Side-chain replacements in a minibinder for a spider sulfotransferase domain protein

The target is a sulfotransferase domain-containing protein from Araneoidea.

Target sequence: MAYGTYQSIRGLMFPGGPMFPKKNIEDTLDYVPHDGDIIIASYPKTGTTWLEYIVLQIVSKGELYPEFDEISLKYIPFLEMMGTSILDKIETELILDKIENPRIYMHHCPYNMVQKNNKAKYLYAYRRPEDTVISYYHF

Starting binder sequence: QNEQILREYAIAANMYLRSAQLSRNPDARRDLADNIRDALKQAAAALGDPEEIRRLNRMNTREILDAAQEFVDYMRDEKGVDVDAWKDFR

Predicted complex (target, then binder):
């Protein structure tokens, strides 16, 4: 269901334990999106893999057919687990793969706690059994 | 107790290791190996093993990735850990 341990960061409860180093979460909160970034934000365990795949298909114009591990660990990193330093490396990964996609990444941090860029795009997914609710924000 | 701590670190190490295997970017692989080193050092610290911490600090990227693979394989094969459980944390 939920995570097994939690930790307090800046007055809010976040997942803890080895999968969620405090530094990664703090870096996620402080990270300023680049122009054109696509940020997928969701509550934990909303089942966003299908949304991530759809986004990749749209931006790649149907040219990418990644497996789950490639989505989660290479093309759309989950920042609380992976850290933000990988984001600078994503651009190089795309170039090496000869892909002209914007950067895409995901997190579970509250909207009011993260840094914003009005030239980035935000997709929000809300958990419901059969009906995930998605909101698009543009600043 | 100690086994539970090692289970969680093996899952985290496997996630970073798998990410490093998928990357074509040497700088990304180096950063991921540093994450693995930190995870392994935290496991060693929890077990009270400062010699292991010193050993991990001396290792280069390739050595860390190899050590991580050995640790993950041991925990999966000998301890029955579901090392792919990182997928459940998203």
């Amino acid at each position: 269901m939920a995570y097994g341990t939690y930790q307090s960061i800046r007055g809010l409860m976040f997942p803890g334990g080895p999968m969620f180093p405090k530094k990664n979460i703090e870096d996620t909160l402080d990270y300023v999106p680049h122009d054109g970034d696509i940020i997928i934000a969701s509550y934990p365990k909303t089942g966003t893999t299908w949304l991530e795949y759809i986004v990749l298909q749209i931006v790649s114009k149907g040219e990418l057919y990644p497996e789950f591990d490639e989505i989660s660990l290479k093309y759309i990193p989950f920042l609380e687990m992976m850290g933000t330093s990988i984001l600078d490396k994503i651009e190089t990964e795309l170039i090496l793969d000869k892909i002209e996609n914007p950067r895409i990444y995901m997190h579970h941090c509250p909207y009011n706690m993260v840094q914003k860029n009005n030239k980035a795009k935000y997709l929000y997914a809300y958990r419901r059994p059969e009906d995930t609710v998605i909101s698009y924000y543009h600043f | 107790q100690n086994e539970q701590i090692l289970r969680e670190y093996a899952i985290a190490a496997n996630m970073y290791l798998r990410s490093a295997q998928l990357s074509r970017n040497p700088d990304a692989r180096r950063d991921l190996a540093d994450n693995i080193r930190d995870a392994l050092k935290q496991a060693a610290a929890a077990l009270g093993d400062p010699e292991e911490i010193r050993r991990l600090n001396r290792m280069n990227t390739r050595e860390i990735l190899d050590a991580a693979q050995e640790f993950v394989d041991y925990m999966r094969d000998e301890k029955g850990v579901d090392v792919d459980a990182w997928k459940d944390f998203r």

All structures and binding outcomes here are computed predictions, with no affinity measurements behind them.

What happens on changing aspartate 31 to tyrosine in the binder's second helix? The replacement is predicted to improve binding. Asp31 forms a salt bridge with the target's Lys89, whereas Tyr31 lies against Ser85, Ile86 and Lys89 and hydrogen bonds to the backbone of Met82. Covering this partly nonpolar surface with a ring is probably worth more than the ion pair. This variant becomes the reference, the design on which further replacements are made and judged.

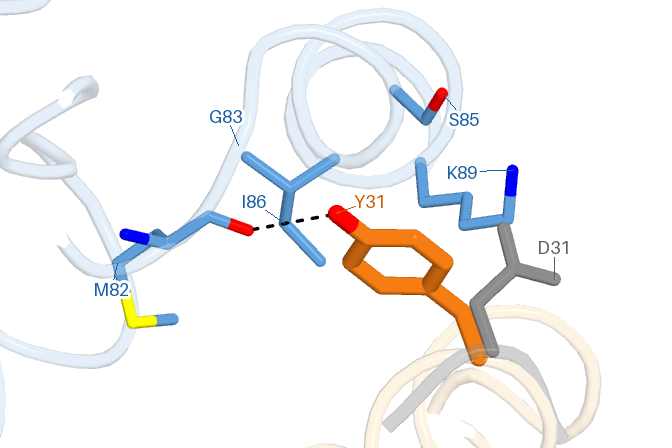
Aspartate 31 to tyrosine, with the old side chain gray, the new one orange, and the target's Met82, Ser85, Ile86 and Lys89 in blue. Throughout, dashed lines are the polar contacts of just the one model drawn; the text counts only contacts that most of the models share.

How does the binder fare with asparagine 25 to serine, alanine 28 to tryptophan, tyrosine 31 to glycine and phenylalanine 89 to histidine? Together they are predicted to impair binding. Trp28 reaches more of the target, including Lys74 and Ile86, but Gly31 has no side chain to maintain the tyrosine's contacts. Ser25 loses the hydrogen bonds to the target's Lys89 and Glu93, and His89, in the fifth helix, loses the backbone bond to its Tyr3. Any of these losses could contribute, and the reference is retained.

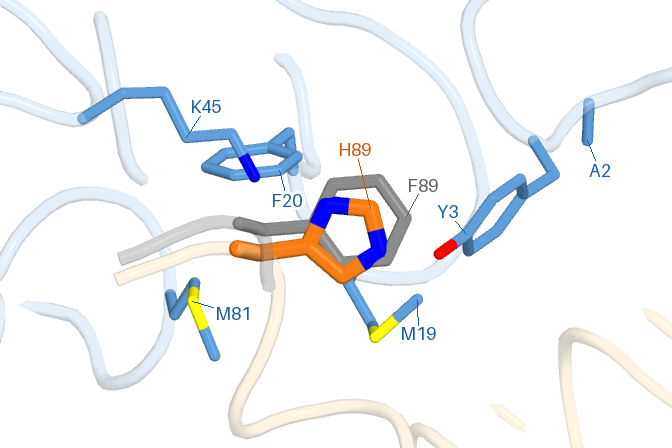
Phenylalanine 89 to histidine, with the target's Tyr3, Met19 and Phe20.

What about arginine 62 to glutamine, in the fourth helix? Predicted binding is essentially unchanged. Neither side chain makes lasting contact with the target, which probably explains why removing the charge matters so little. Arg62 stays.

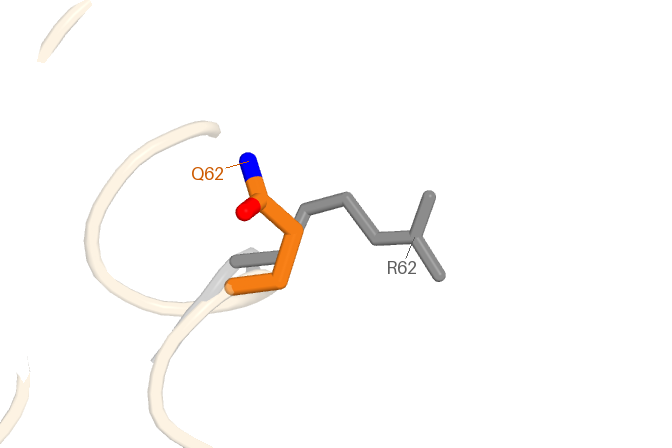
Arginine 62 to glutamine, with no target residue near enough to be drawn.

What comes of combining isoleucine 11 to leucine, serine 23 to threonine, tyrosine 31 to phenylalanine and arginine 90 to lysine? The variant is predicted to bind about as well as the reference, which stands. Leu11 only grazes the target's Met19, while Thr23 preserves the hydrogen bond to Glu93. Phe31 gives up the bond to the target's Met82 but still covers Ser85, Ile86 and Lys89, suggesting that the ring matters more than the hydroxyl. At the binder's C-terminus, Lys90 keeps the positive charge and the salt bridge to the target's Glu52.

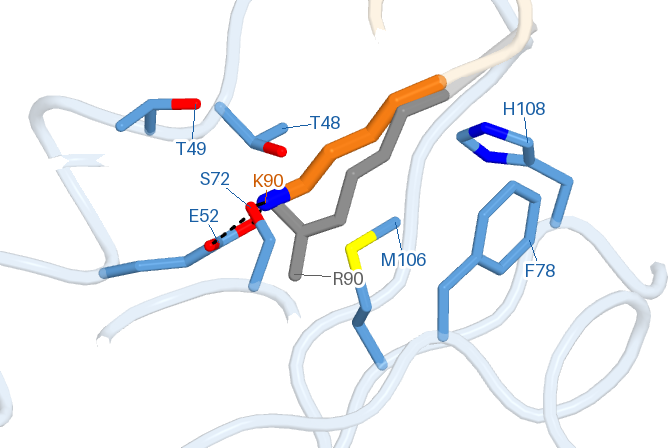
Arginine 90 to lysine, with the target's Glu52, Ser72, Phe78, Met106 and His108.

What is the effect of serine 19 to leucine, asparagine 25 to threonine, alanine 28 to tyrosine and tryptophan 86 to methionine? This set is predicted to impair binding severely and is dropped. Leu19, in the first helix, cannot make serine's hydrogen bond to the backbone of the target's Leu73, and Thr25 loses the bond to Lys89. Met86 trades a broad ring against the target's Ser72 and Leu73 for a flexible chain touching Leu73 and Met81. Tyr28 adds contacts, but the binder's Leu22 leaves Asp69 and Glu70, and its Arg24 loses the salt bridge to Asp97. The damage cannot be assigned to one replacement.

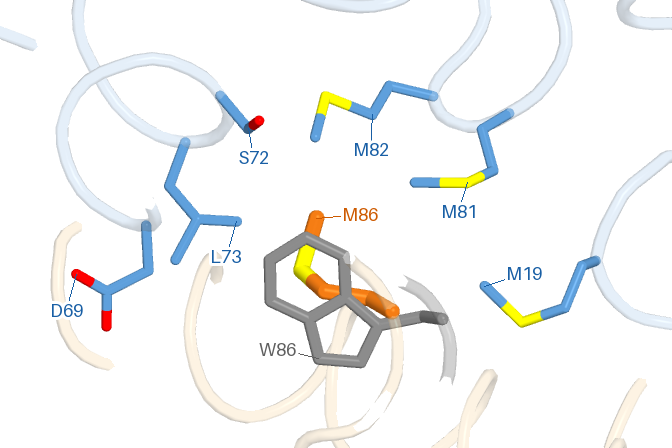
Tryptophan 86 to methionine, with the target's Ser72, Leu73 and Met81.

What follows from isoleucine 5 to threonine, tyrosine 9 to alanine, isoleucine 11 to methionine and alanine 39 to valine? The combination is predicted to improve binding. The replaced residues themselves make modest contacts: Ala9 still touches the target's Pro18, Thr5 and Val39 just reach it, and Met11 only brushes Met19. Elsewhere, the binder's Tyr16 gains contact with Met82 and its Gln42 with Pro18, while its Ser19 loses the hydrogen bond to Leu73. The first two helices may settle better around this target loop, though no single replacement can be credited. This variant is the new reference.

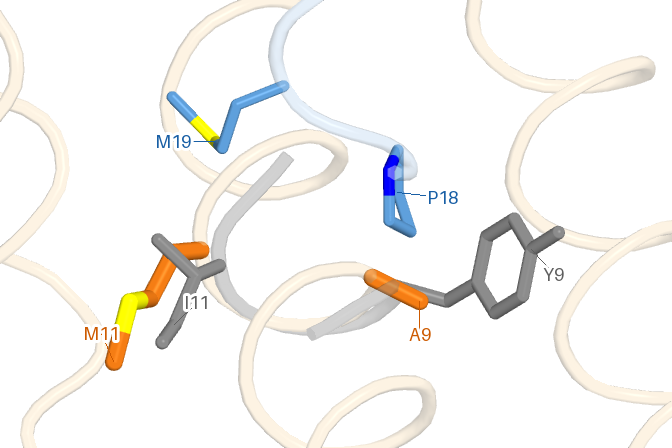
Tyrosine 9 to alanine and isoleucine 11 to methionine, with the target's Pro18 and Met19.

What does alanine 12 to glutamate do in the first helix? It is predicted to impair binding sharply. Ala12 nestles against the target's Pro18 and Met19. Glu12 hydrogen bonds to the Met19 backbone but leaves Pro18, and the binder's Tyr16, Asp27 and Trp86 each lose contact as well. Burying a carboxylate among nonpolar residues probably costs more than the new bond returns. Ala12 is kept.

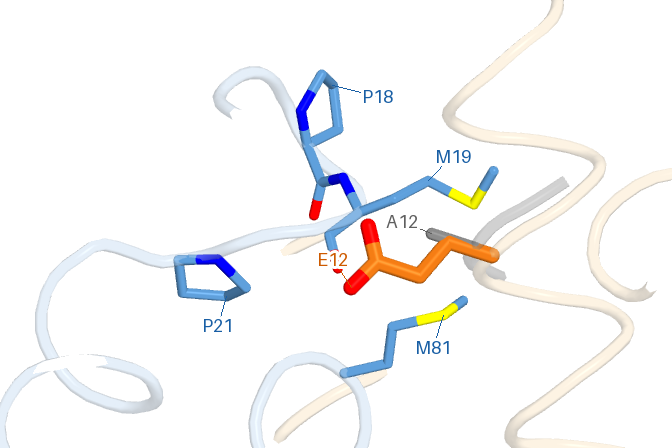
Alanine 12 to glutamate, with the target's Pro18, Met19, Pro21 and Met81.

And alanine 12 to tryptophan, methionine 15 to valine, tryptophan 86 to histidine and arginine 90 to valine? Predicted binding is greatly impaired, so none is carried forward. Trp12 extends to the target's Pro21, but the other side chains shrink. Val15 keeps Met81 while losing Leu73 and Met82, and His86 retains only Leu73. Val90 can form neither the salt bridge to the target's Glu52 nor the hydrogen bond to the Ile76 backbone. Thinner nonpolar packing and the lost charge pair are both plausible causes.

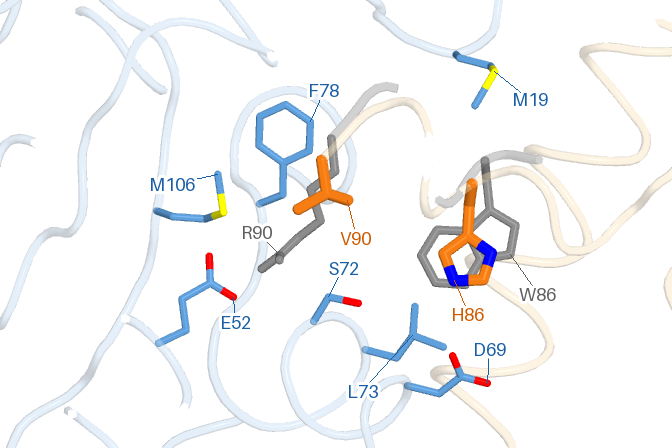
Arginine 90 to valine and tryptophan 86 to histidine, with the target's Met19, Glu52, Ser72, Leu73 and Phe78.

Where do alanine 9 to leucine, serine 19 to phenylalanine, tyrosine 31 to isoleucine and arginine 90 to valine lead? They are predicted to impair binding heavily, and the reference holds. Phe19 spreads onto the target's Lys74, Met82 and Ile86, but Ile31 loses the backbone bond to Met82. Leu9 stays against the target's Pro18 while the binder's Ala12 and Gln42 come away from it. Val90 again forfeits the salt bridge to Glu52. Its presence in both this variant and the previous one hints that the charge matters, although neither isolates it.

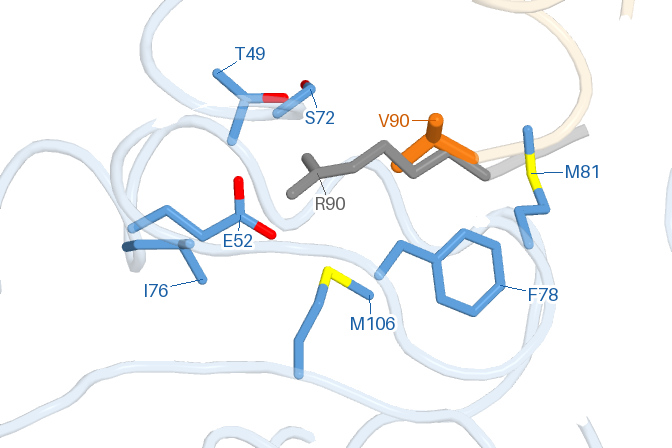
Arginine 90 to valine, with the target's Glu52, Ser72, Ile76 and Phe78.

How does glutamate 8 to methionine compare? It leaves predicted binding much the same and is not adopted. Glu8, in the first helix, touches the target's Pro18, and Met8 adds Tyr3 and Met19. However, the binder's Ala12 loses Pro18 and its Phe89 loses the backbone bond to Tyr3, so gains and losses may cancel.

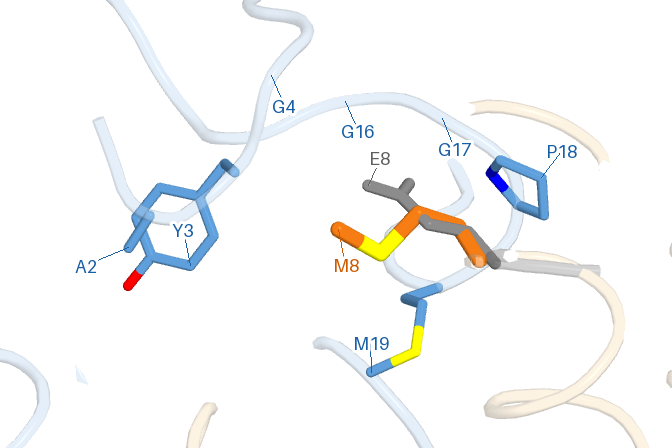
Glutamate 8 to methionine, with the target's Tyr3, Pro18 and Met19.

What results from threonine 5 to tryptophan, alanine 12 to isoleucine, serine 23 to threonine and valine 39 to isoleucine? The prediction shows no clear change, so the reference remains. Trp5 rests against the target's Pro18, Ile12 adds Met81 to alanine's partners, and Thr23 keeps the bond to Glu93. Meanwhile, the binder's Ile39 and Gln42 leave Pro18, and its Trp86 leaves Met19. In this company, position 12 appears to accommodate a larger nonpolar side chain.

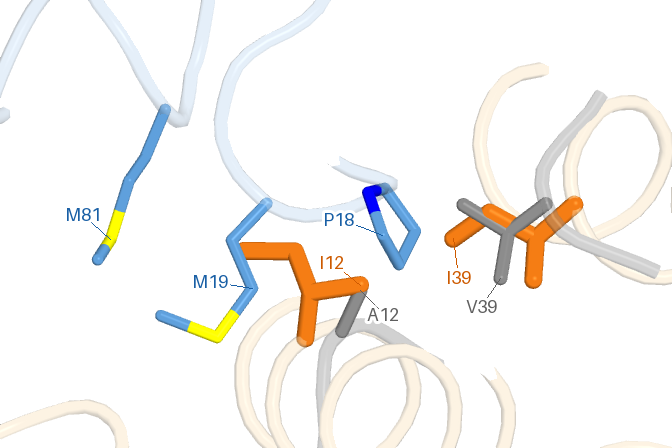
Alanine 12 to isoleucine and valine 39 to isoleucine, with the target's Pro18, Met19 and Met81.

What about methionine 11 to histidine, arginine 24 to alanine, asparagine 25 to phenylalanine and phenylalanine 89 to isoleucine? These are predicted to impair binding and are set aside. His11, like methionine, hardly reaches the target's Met19. In the loop between the binder's first two helices, Ala24 loses the links to the target's Glu93 and Asp97, and Phe25 exchanges the hydrogen bond to Lys89 for contact with Glu91. Ile89 still meets the target's Tyr3, Met19 and Phe20, but without the backbone bond to Tyr3. The combined loss of polar contacts may be responsible.

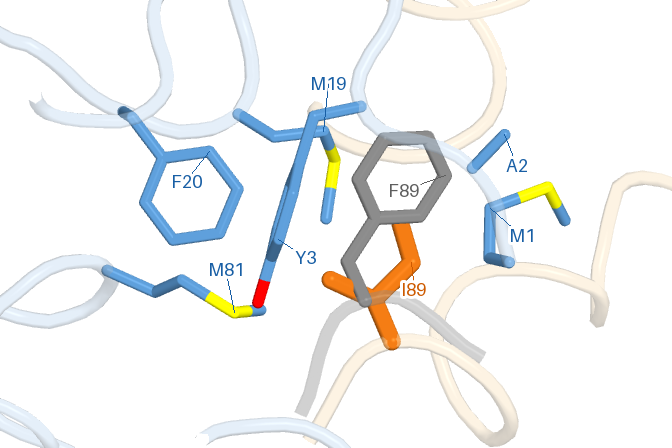
Phenylalanine 89 to isoleucine, with the target's Tyr3, Met19 and Phe20.

How does the binder respond to alanine 12 to leucine, aspartate 27 to glutamine, asparagine 35 to glutamate and phenylalanine 89 to leucine? The variant is predicted to impair binding substantially and goes no further. Leu89 preserves phenylalanine's partners, Gln27 only skims the target's Lys89 and Thr92, and Glu35 loses a faint contact with its Asn24. Leu12 keeps the target's Met19 but leaves Pro18, as do the binder's Ala9 and Gln42. A looser fit around that proline may contribute, but the contacts do not fully explain so large a drop.

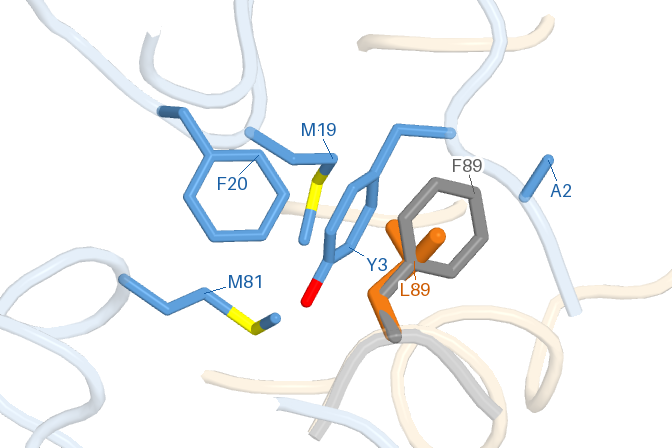
Phenylalanine 89 to leucine, with the target's Tyr3, Met19 and Phe20.

What happens with glutamine 42 to glutamate, in the second helix? Binding is predicted to stay about level. The similarly shaped side chains both touch the target's Pro18, and the charge seems to make little difference here. Gln42 remains.

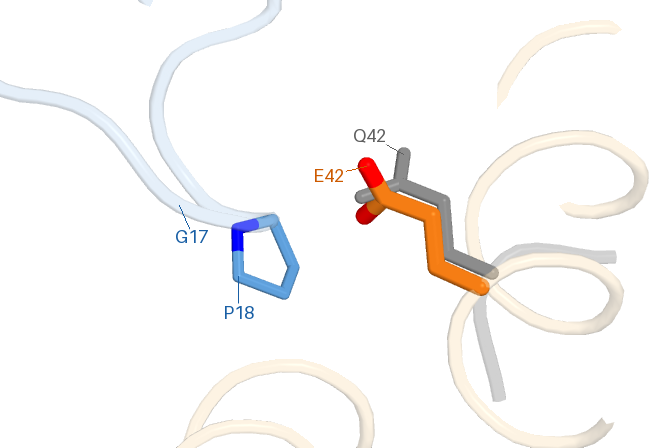
Glutamine 42 to glutamate, with the target's Gly17 and Pro18.

What is the result of alanine 12 to lysine? It is predicted to impair binding severely, so Ala12 stays. Lys12 hydrogen bonds to the backbone of the target's Pro18, Met19 and Met81, yet the binder's Met15 and Tyr16 both lose contact with Met82. Since glutamate also fares badly, this nonpolar site probably disfavors a charge of either sign, even when hydrogen bonds are available.

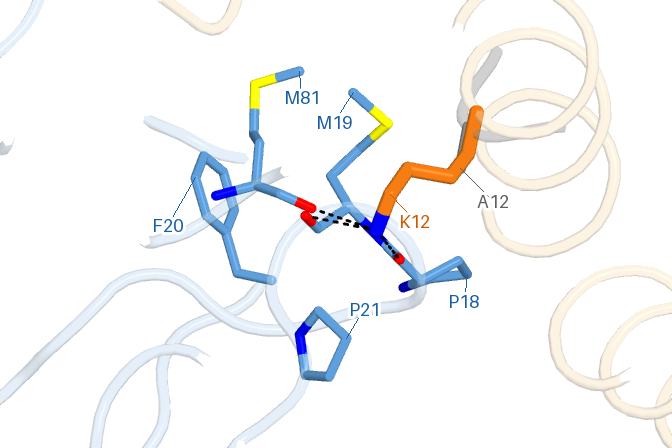
Alanine 12 to lysine, with the target's Pro18, Met19 and Met81.

How about glutamate 8 to alanine? Predicted binding shows no real shift, and Glu8 is retained. Ala8 still touches the target's Pro18. The binder's Met11 gains contact with Met19, while its Tyr16 loses Met82 and its Phe89 loses the bond to Tyr3. Taken with the methionine variant, this suggests that position 8 needs neither a charge nor a long side chain.

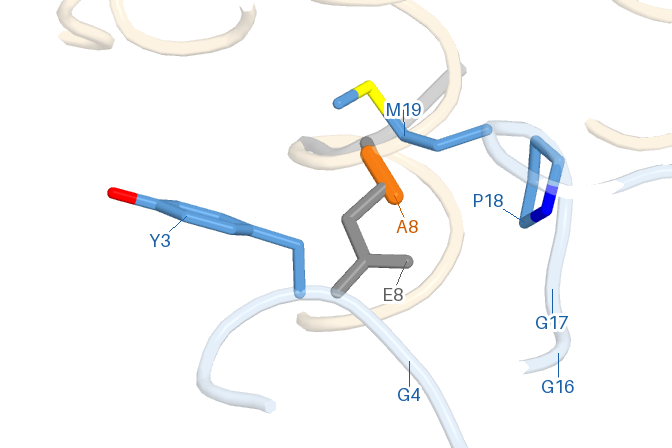
Glutamate 8 to alanine, with the target's Tyr3, Pro18 and Met19.

What does serine 23 to alanine do in the loop after the first helix? It is predicted to leave binding roughly unchanged, and the reference is kept. The hydrogen bond to the target's Glu93 disappears, along with the links from the binder's Arg24 to Glu93 and Asp97. These contacts may be exposed enough for water to substitute at little cost, which also cautions against blaming earlier setbacks on Arg24 alone.

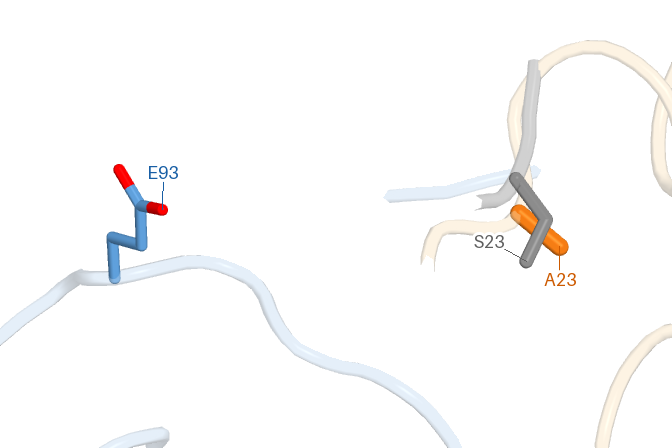
Serine 23 to alanine, with the target's Glu93.

What comes of alanine 12 to methionine? Predicted binding is comparable to that of the reference, so Ala12 is kept. Met12 gives up the target's Pro18 but touches Met19 and Met81, while the binder's Trp86 loses Met19 and its Phe89 loses the bond to Tyr3. A long, flexible side chain can apparently fit here if uncharged, which points to charge more than length as the trouble with lysine and glutamate.

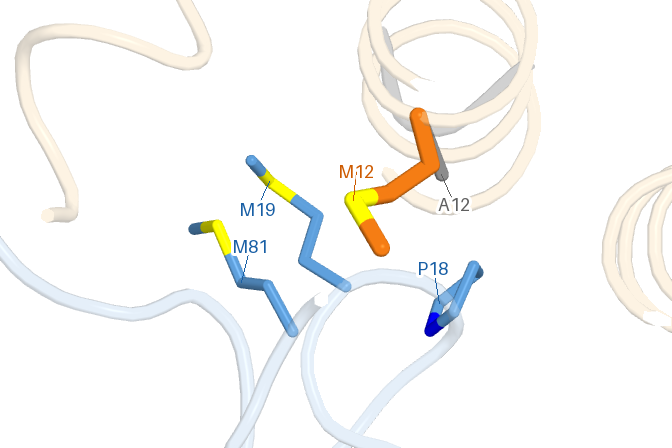
Alanine 12 to methionine, with the target's Pro18, Met19 and Met81.

The best design overall carries aspartate 31 to tyrosine together with isoleucine 5 to threonine, tyrosine 9 to alanine, isoleucine 11 to methionine and alanine 39 to valine. It is predicted to bind far better than the starting binder, with a confidently modelled interface.

Final binder sequence: QNEQTLREAAMAANMYLRSAQLSRNPDARRYLADNIRDVLKQAAAALGDPEEIRRLNRMNTREILDAAQEFVDYMRDEKGVDVDAWKDFR

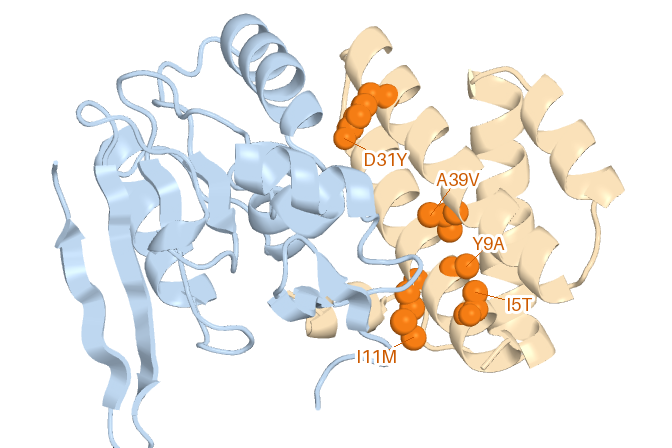
The final complex, with the target pale blue, the binder pale orange and the side chains that differ from the start as orange spheres.

What does this target want from a binder? The predictions favor close nonpolar contact with its Pro18, Met19, Leu73, Met81 and Met82, supplied by the binder's Ala9, Ala12, Met15, Tyr16 and Trp86. Position 12 should be uncharged: alanine suffices and methionine is tolerated, but the variants containing leucine or tryptophan fare badly. At position 31, they favor an aromatic ring over the target's Ser85, Ile86 and Lys89.

With less certainty, because these positions change only alongside others, the predictions favor keeping the binder's Met15, Trp86 and Phe89, its small Ser19, its hydrogen-bonding Asn25, and arginine or lysine at position 90 facing the target's Glu52. The binder's Arg18 and Lys87 also pair with the target's Asp69, though neither is tested. Positions 8, 23, 42 and 62 tolerate the replacements tried. The things to avoid are a charge at position 12, stripping the large side chains from the binder's C-terminal end, and adding bulk at the expense of neighboring contacts.